A phenylalanine at the very end of the target chain offers its ring to any binder that can reach it. The target is a DUF4145 domain-containing protein from Morganellaceae, and the binder is a three-helix miniprotein of 66 residues. No affinity measurements lie behind what follows; the structures and outcomes are all predictions.

Target sequence: MNMNKQMFEDKIAKIGAAKLMIQAIRTEDDIGAVLRIHLLCEQLSEAWICAACNADNFFGEGNYSVKINCSDKFKLARNLGIPDTLCSGLKMINAIRNNLAHGSGHNLISDESIDKLVNLLKGFQLENQSNKWGIDVPILVNSQDGLTSYEYSIYDKNTPNRIKLYICFSFLMSRVLFFLGIEKIQF

Starting binder: SEEDREKMEEIAREMMKKIDENGDVSDEEIDQFVDDLESYKNALYALLLVPIVFNYLFFNRWLRSQ

The binder's first helix rests against that phenylalanine, F187. Its second forms salt bridges with target K19 and R26, and its third runs along a largely hydrophobic surface. Each design is compared with the parent sequence, meaning the best one up to that point.

What does P51I do in the third helix, where the proline lies against target M21, Y166 and S170?

Predicted affinity is much higher, and this design becomes the parent sequence. The isoleucine stays against target M21 and S170, while binder L44 gains a backbone hydrogen bond to target E9. Proline cannot donate a helical hydrogen bond, so isoleucine probably steadies the helix while supplying a suitably nonpolar side chain.

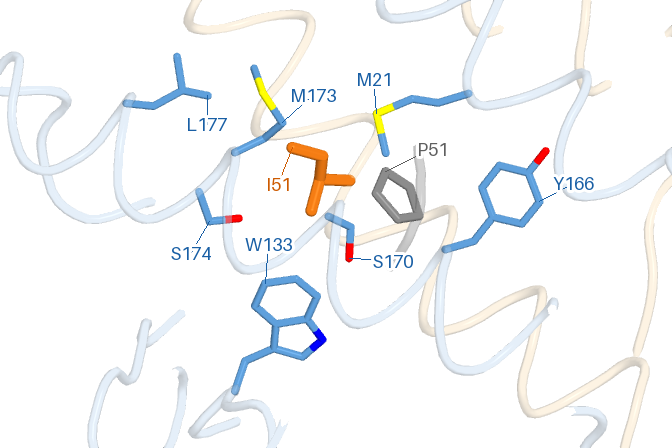
P51I beside target M21, Y166 and S170, with the old side chain in gray, the new one in orange and target residues in blue. Only one of the repeated predictions is pictured each time, with dashes for its possible hydrogen bonds; some don't hold up in repeat predictions, and the text doesn't count them.

Binder E21, in the first helix, just grazes target Q144. How does E21Y fare?

The modelled interaction gets far weaker. The binder can no longer be placed reliably on the target, and the glutamate's faint contact does not explain so large a loss.

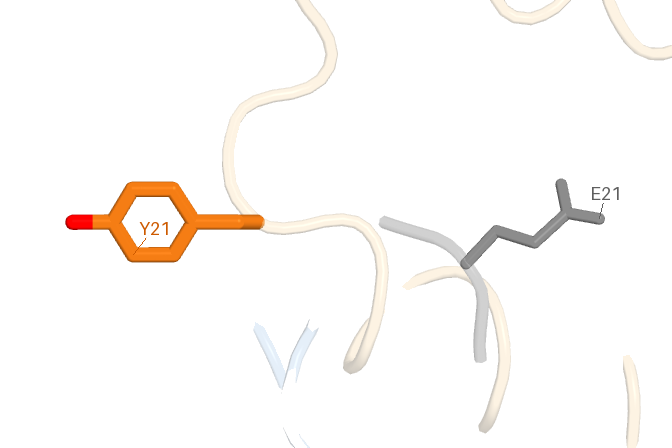
E21Y laid onto the parent's pose, with no target residue near enough to draw.

In the second helix, D31 forms a salt bridge with target R26. What comes of lengthening it with D31E?

The substitution is expected to hurt. The bridge disappears, and the glutamate only brushes target K19. Since the charge is unchanged, the pairing seems to depend on the shorter reach of aspartate.

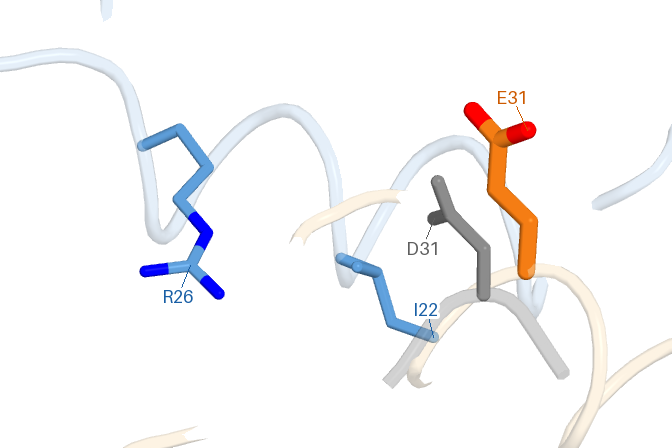
D31E with target I22 and R26.

What happens with E9G, in the first helix, where the binder's glutamate leans on target Q186 and F187?

Predicted affinity is lower. Glycine hardly reaches either residue, although binder Y45 gains a hydrogen bond to the backbone of target Q186. Removing the side chain probably costs both packing and helix stability.

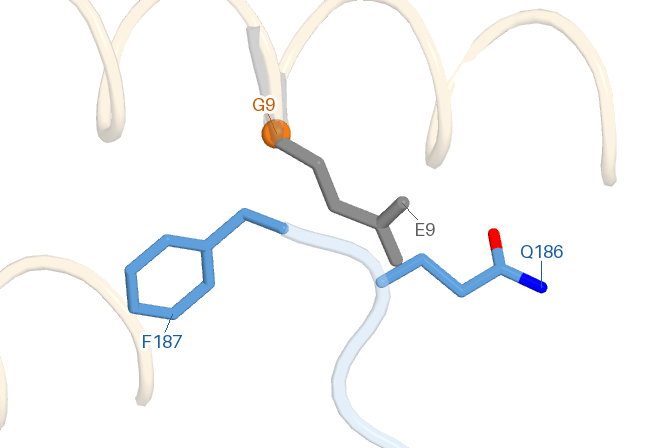
Binder E9G next to target Q186 and F187.

Third-helix I52 nestles among target W133, I185 and F187. What is the effect of I52P?

The modelled interaction weakens. Proline keeps target W133 and F187 but loses I185, and binder L44 gives up its hydrogen bond to target E9. Binder I51 picks up target M173 and S174, but that apparently cannot offset putting a proline inside this helix.

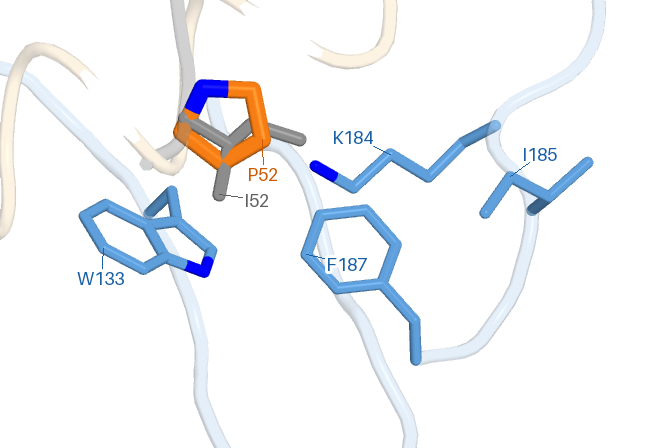
I52P among target W133, I185 and F187.

Further along that helix, F58 touches target I25 and I163. What if F58A removes its ring?

This design has lower predicted affinity. Alanine reaches only target I25, and binder F54 loses its own contact with that residue. The ring likely fills hydrophobic space that a methyl group leaves open.

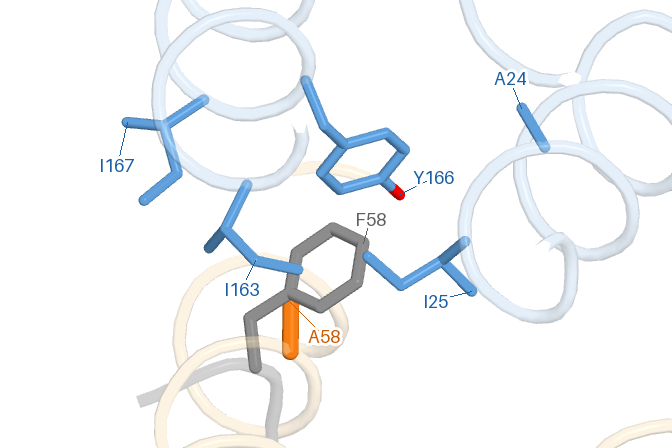
F58A with target I25, I163 and Y166.

How does I51H compare, replacing the isoleucine that sits against target M21 and S170?

Predicted affinity falls sharply, and no dependable model of the complex emerges. There are no new contacts to interpret, but a plausible reason is that histidine's polar ring fits poorly in these largely nonpolar surroundings.

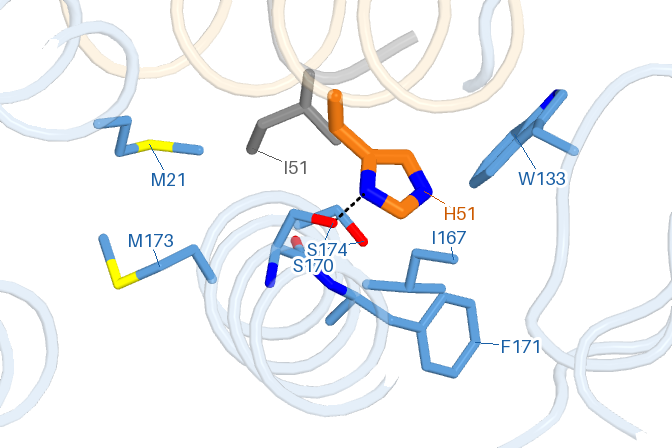
I51H with target M21, W133 and S170.

Near the end of the third helix, L63 meets target V141, Y150 and Y152. What follows from L63R?

The change is expected to hurt binding. Arginine finds no lasting partner, and the binder appears to shift, with its F58 now meeting target I139 and forming a backbone hydrogen bond with L140. A charged side chain probably suits this patch of valine and aromatic rings less well than leucine does.

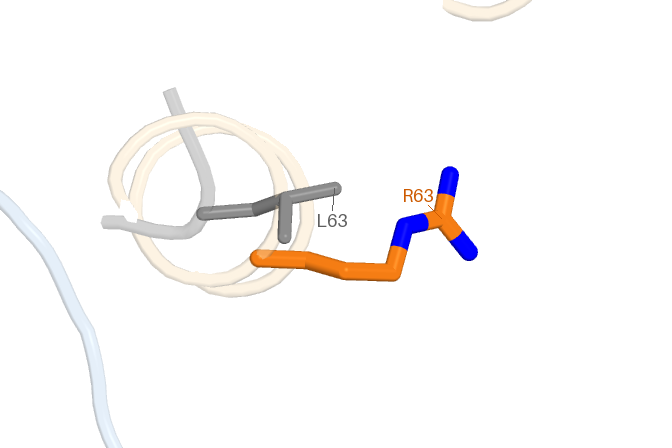
L63R with the parent binder laid onto the new pose and no target residue near enough to draw.

Early in the third helix, L47 contacts target A17, A18 and L177. Where does L47M leave the design?

The modelled interaction is weaker. Methionine keeps target A17 but trades the others for M21 and M173, while binder L44 loses target I12. Both side chains are hydrophobic, so leucine's branched shape may be what matters.

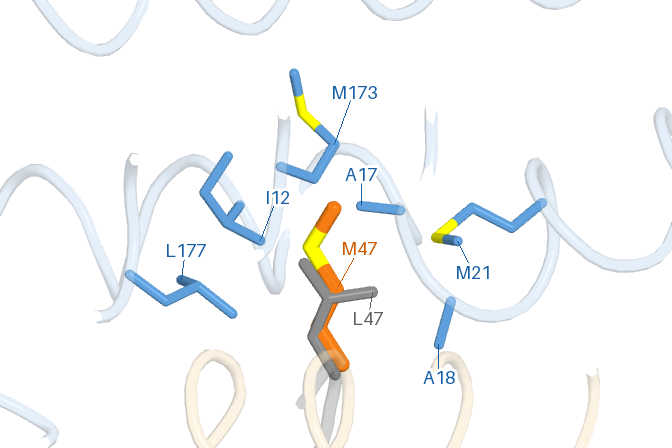
L47M amid target A17, A18, M21, M173 and L177.

What about F59A, which removes a third-helix ring lying against target I139, Y152 and I167?

Predicted affinity is higher, and F59A joins the parent sequence. Alanine still touches target I139 and Y152, though not I167. No added contact explains the gain; perhaps the smaller residue lets the helix settle more easily against the target's strands.

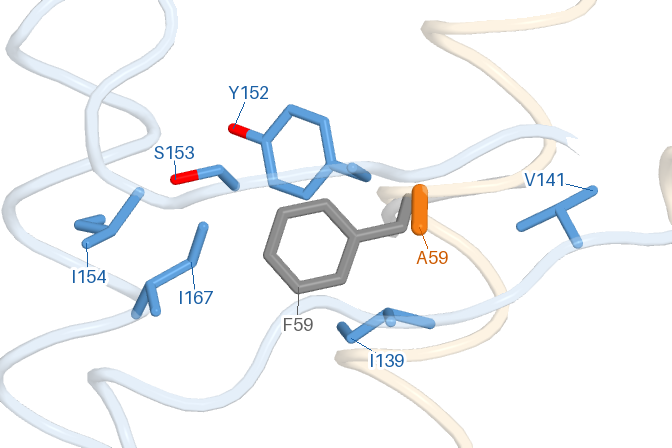
F59A with target I139, Y152 and I167.

Binder E9 now hydrogen-bonds to the backbone of target Q186, while third-helix L44 lies against target F8, E9, I12 and L177. What do E9H and L44V do together?

The pair makes the modelled interaction much weaker. Histidine keeps the hydrogen bond and touches target F187, while valine loses target F8 and I12 and picks up I182. Binder R13 and M16 also lose contacts with the target's tail. Valine may be too short, or histidine may disturb the first helix's fit, but their effects cannot be separated here.

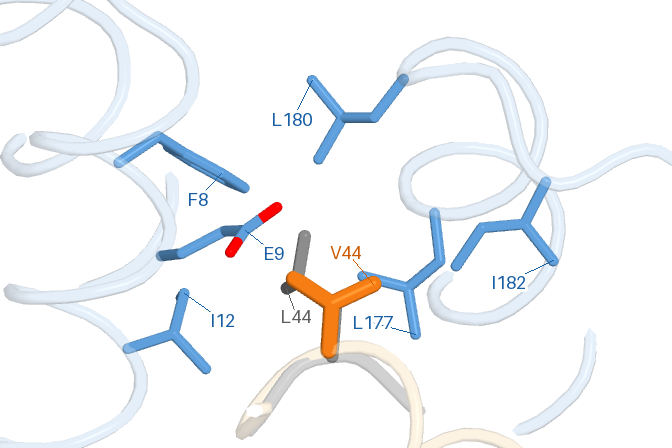
L44V with target F8, E9, I12, L177 and I182.

In the middle of the third helix, F54 covers target I22 and I25. How does F54T turn out?

It is expected to help, and it is carried forward. Threonine rests against target Y166 and hydrogen-bonds to it, while binder Q66 gains a hydrogen bond to target N158. The small hydroxyl-bearing side chain seems to suit the nearby tyrosine well enough to outweigh the ring's lost packing.

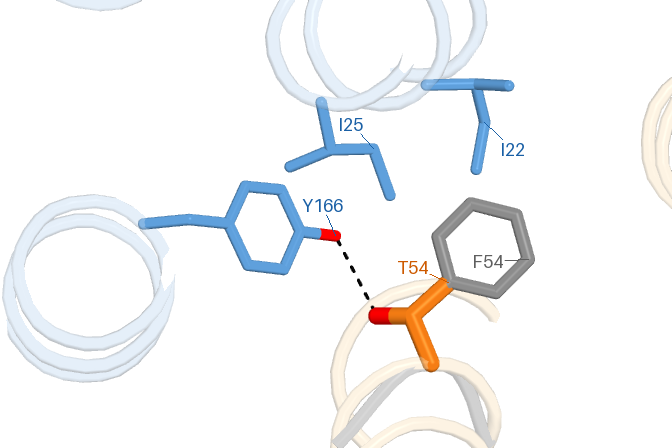
F54T with target I22, I25 and Y166.

Second-helix E38 makes only glancing contact with target A18 and K19. What does E38G change?

Predicted affinity stays about the same, so the parent sequence is kept. Glycine has no consistent contact with the target, which suggests that the glutamate adds little at this edge of the interface.

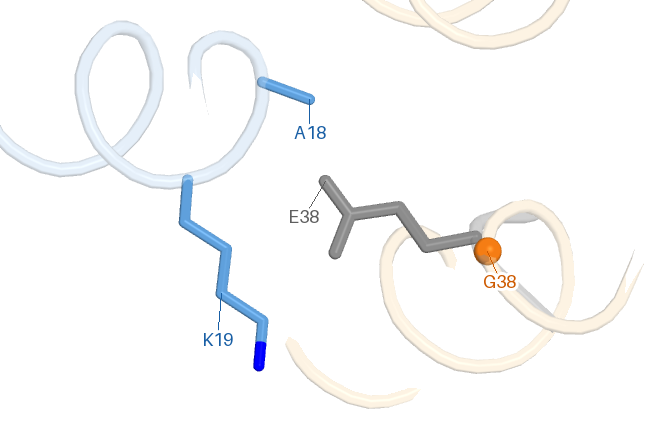
E38G near target A18 and K19.

In the current parent, binder E9 skims target I185, Q186 and F187, and binder A12 sits against F187. What is the result of E9D with A12T?

The modelled interaction is essentially unchanged, and neither substitution is retained. Aspartate lies against target Q186 and F187, and threonine maintains the F187 contact. The target's tail apparently accepts either pair of side chains.

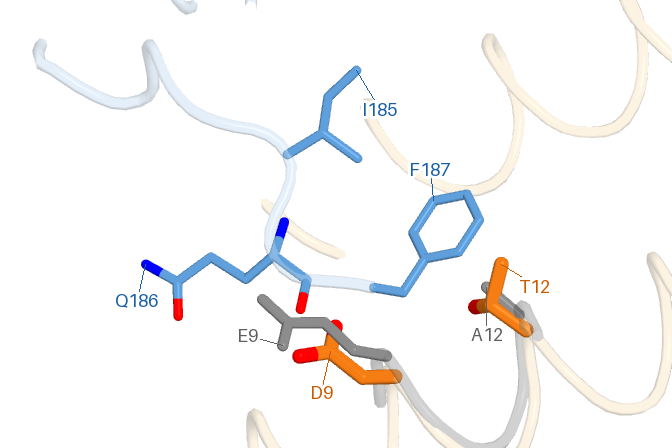
Binder E9D and A12T beside target I185, Q186 and F187.

Second-helix I30 touches target I22, and third-helix N60 touches target V141. How do I30L and N60Q fare as a pair?

Predicted affinity rises, and both enter the parent sequence. Leucine lightly contacts target I22, I25 and R26. Glutamine keeps target V141 and adds a hydrogen bond to the backbone of N142, while binder W62 moves from the loop around target T159 to Y150. The longer amide's reach may contribute, but neither substitution is tested alone.

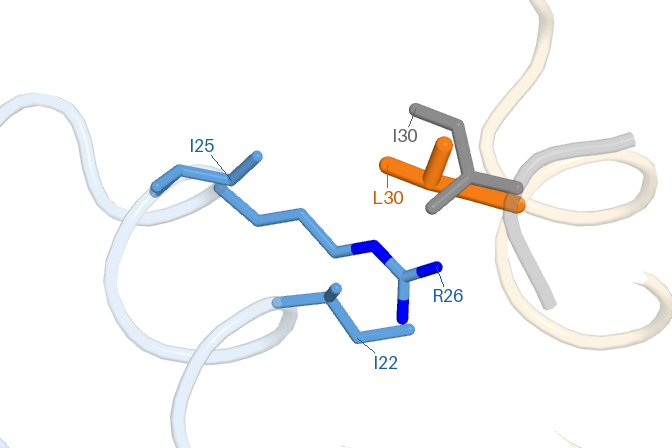
I30L with target I22, I25 and R26.

What does Y45Q do early in the third helix, where the tyrosine rests on target I182?

It is expected neither to help nor to hurt appreciably, and the tyrosine stays. Glutamine makes only faint contact with target I182 and I185, so an aromatic ring seems dispensable here.

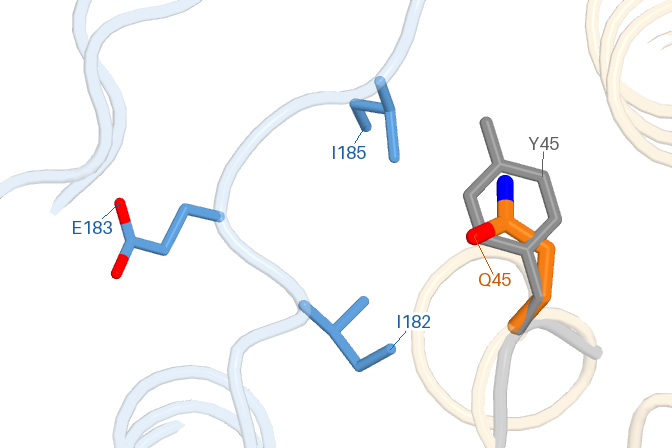
Y45Q near target I182 and I185.

The best design overall carries I30L, P51I, F54T, F59A and N60Q. Its predicted affinity is far higher than that of the starting binder, and its interface is modelled with confidence.

Its sequence: SEEDREKMEEIAREMMKKIDENGDVSDEELDQFVDDLESYKNALYALLLVIIVTNYLFAQRWLRSQ

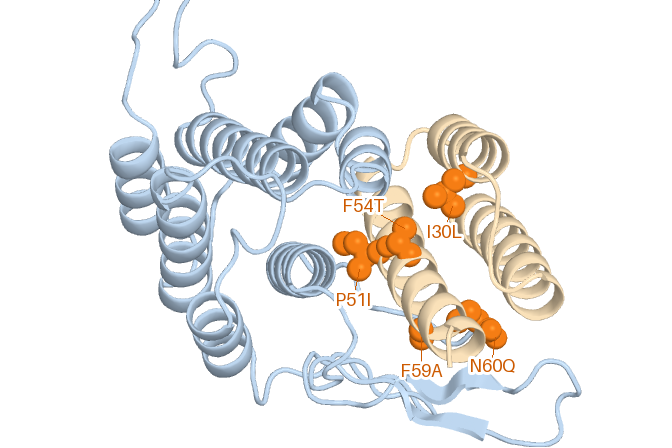
The whole final complex, with the target in pale blue, the binder in pale orange and the side chains that differ from the start as orange spheres.

Against this target, the predictions favor a proline-free third helix with a carefully sized hydrophobic face. Binder L44, L47 and L48 gather around target L177, binder I51 meets target M21, W133 and S170, and binder I52 joins A12, R13 and M16 around target F187. Further along, the binder does better with a ring at 58, a small residue at 59 and a nonpolar leucine at 63, so bulk has to be judged position by position.

Polar side chains are favored where they reach a partner. Binder T54 hydrogen-bonds to target Y166, binder D27 and D31 pair with target R26, and binder D35 pairs with target K19. Binder Q60, favored in combination with L30, reaches the backbone of target N142. Positions 38 and 45 look more forgiving.

The predictions argue against proline at 51 or 52, histidine at 51, arginine at 63, tyrosine at 21, glycine at 9, and histidine at 9 combined with valine at 44. Even the conservative D31E and L47M lower predicted affinity, which suggests that this surface asks for a matching length and shape as well as matching chemistry.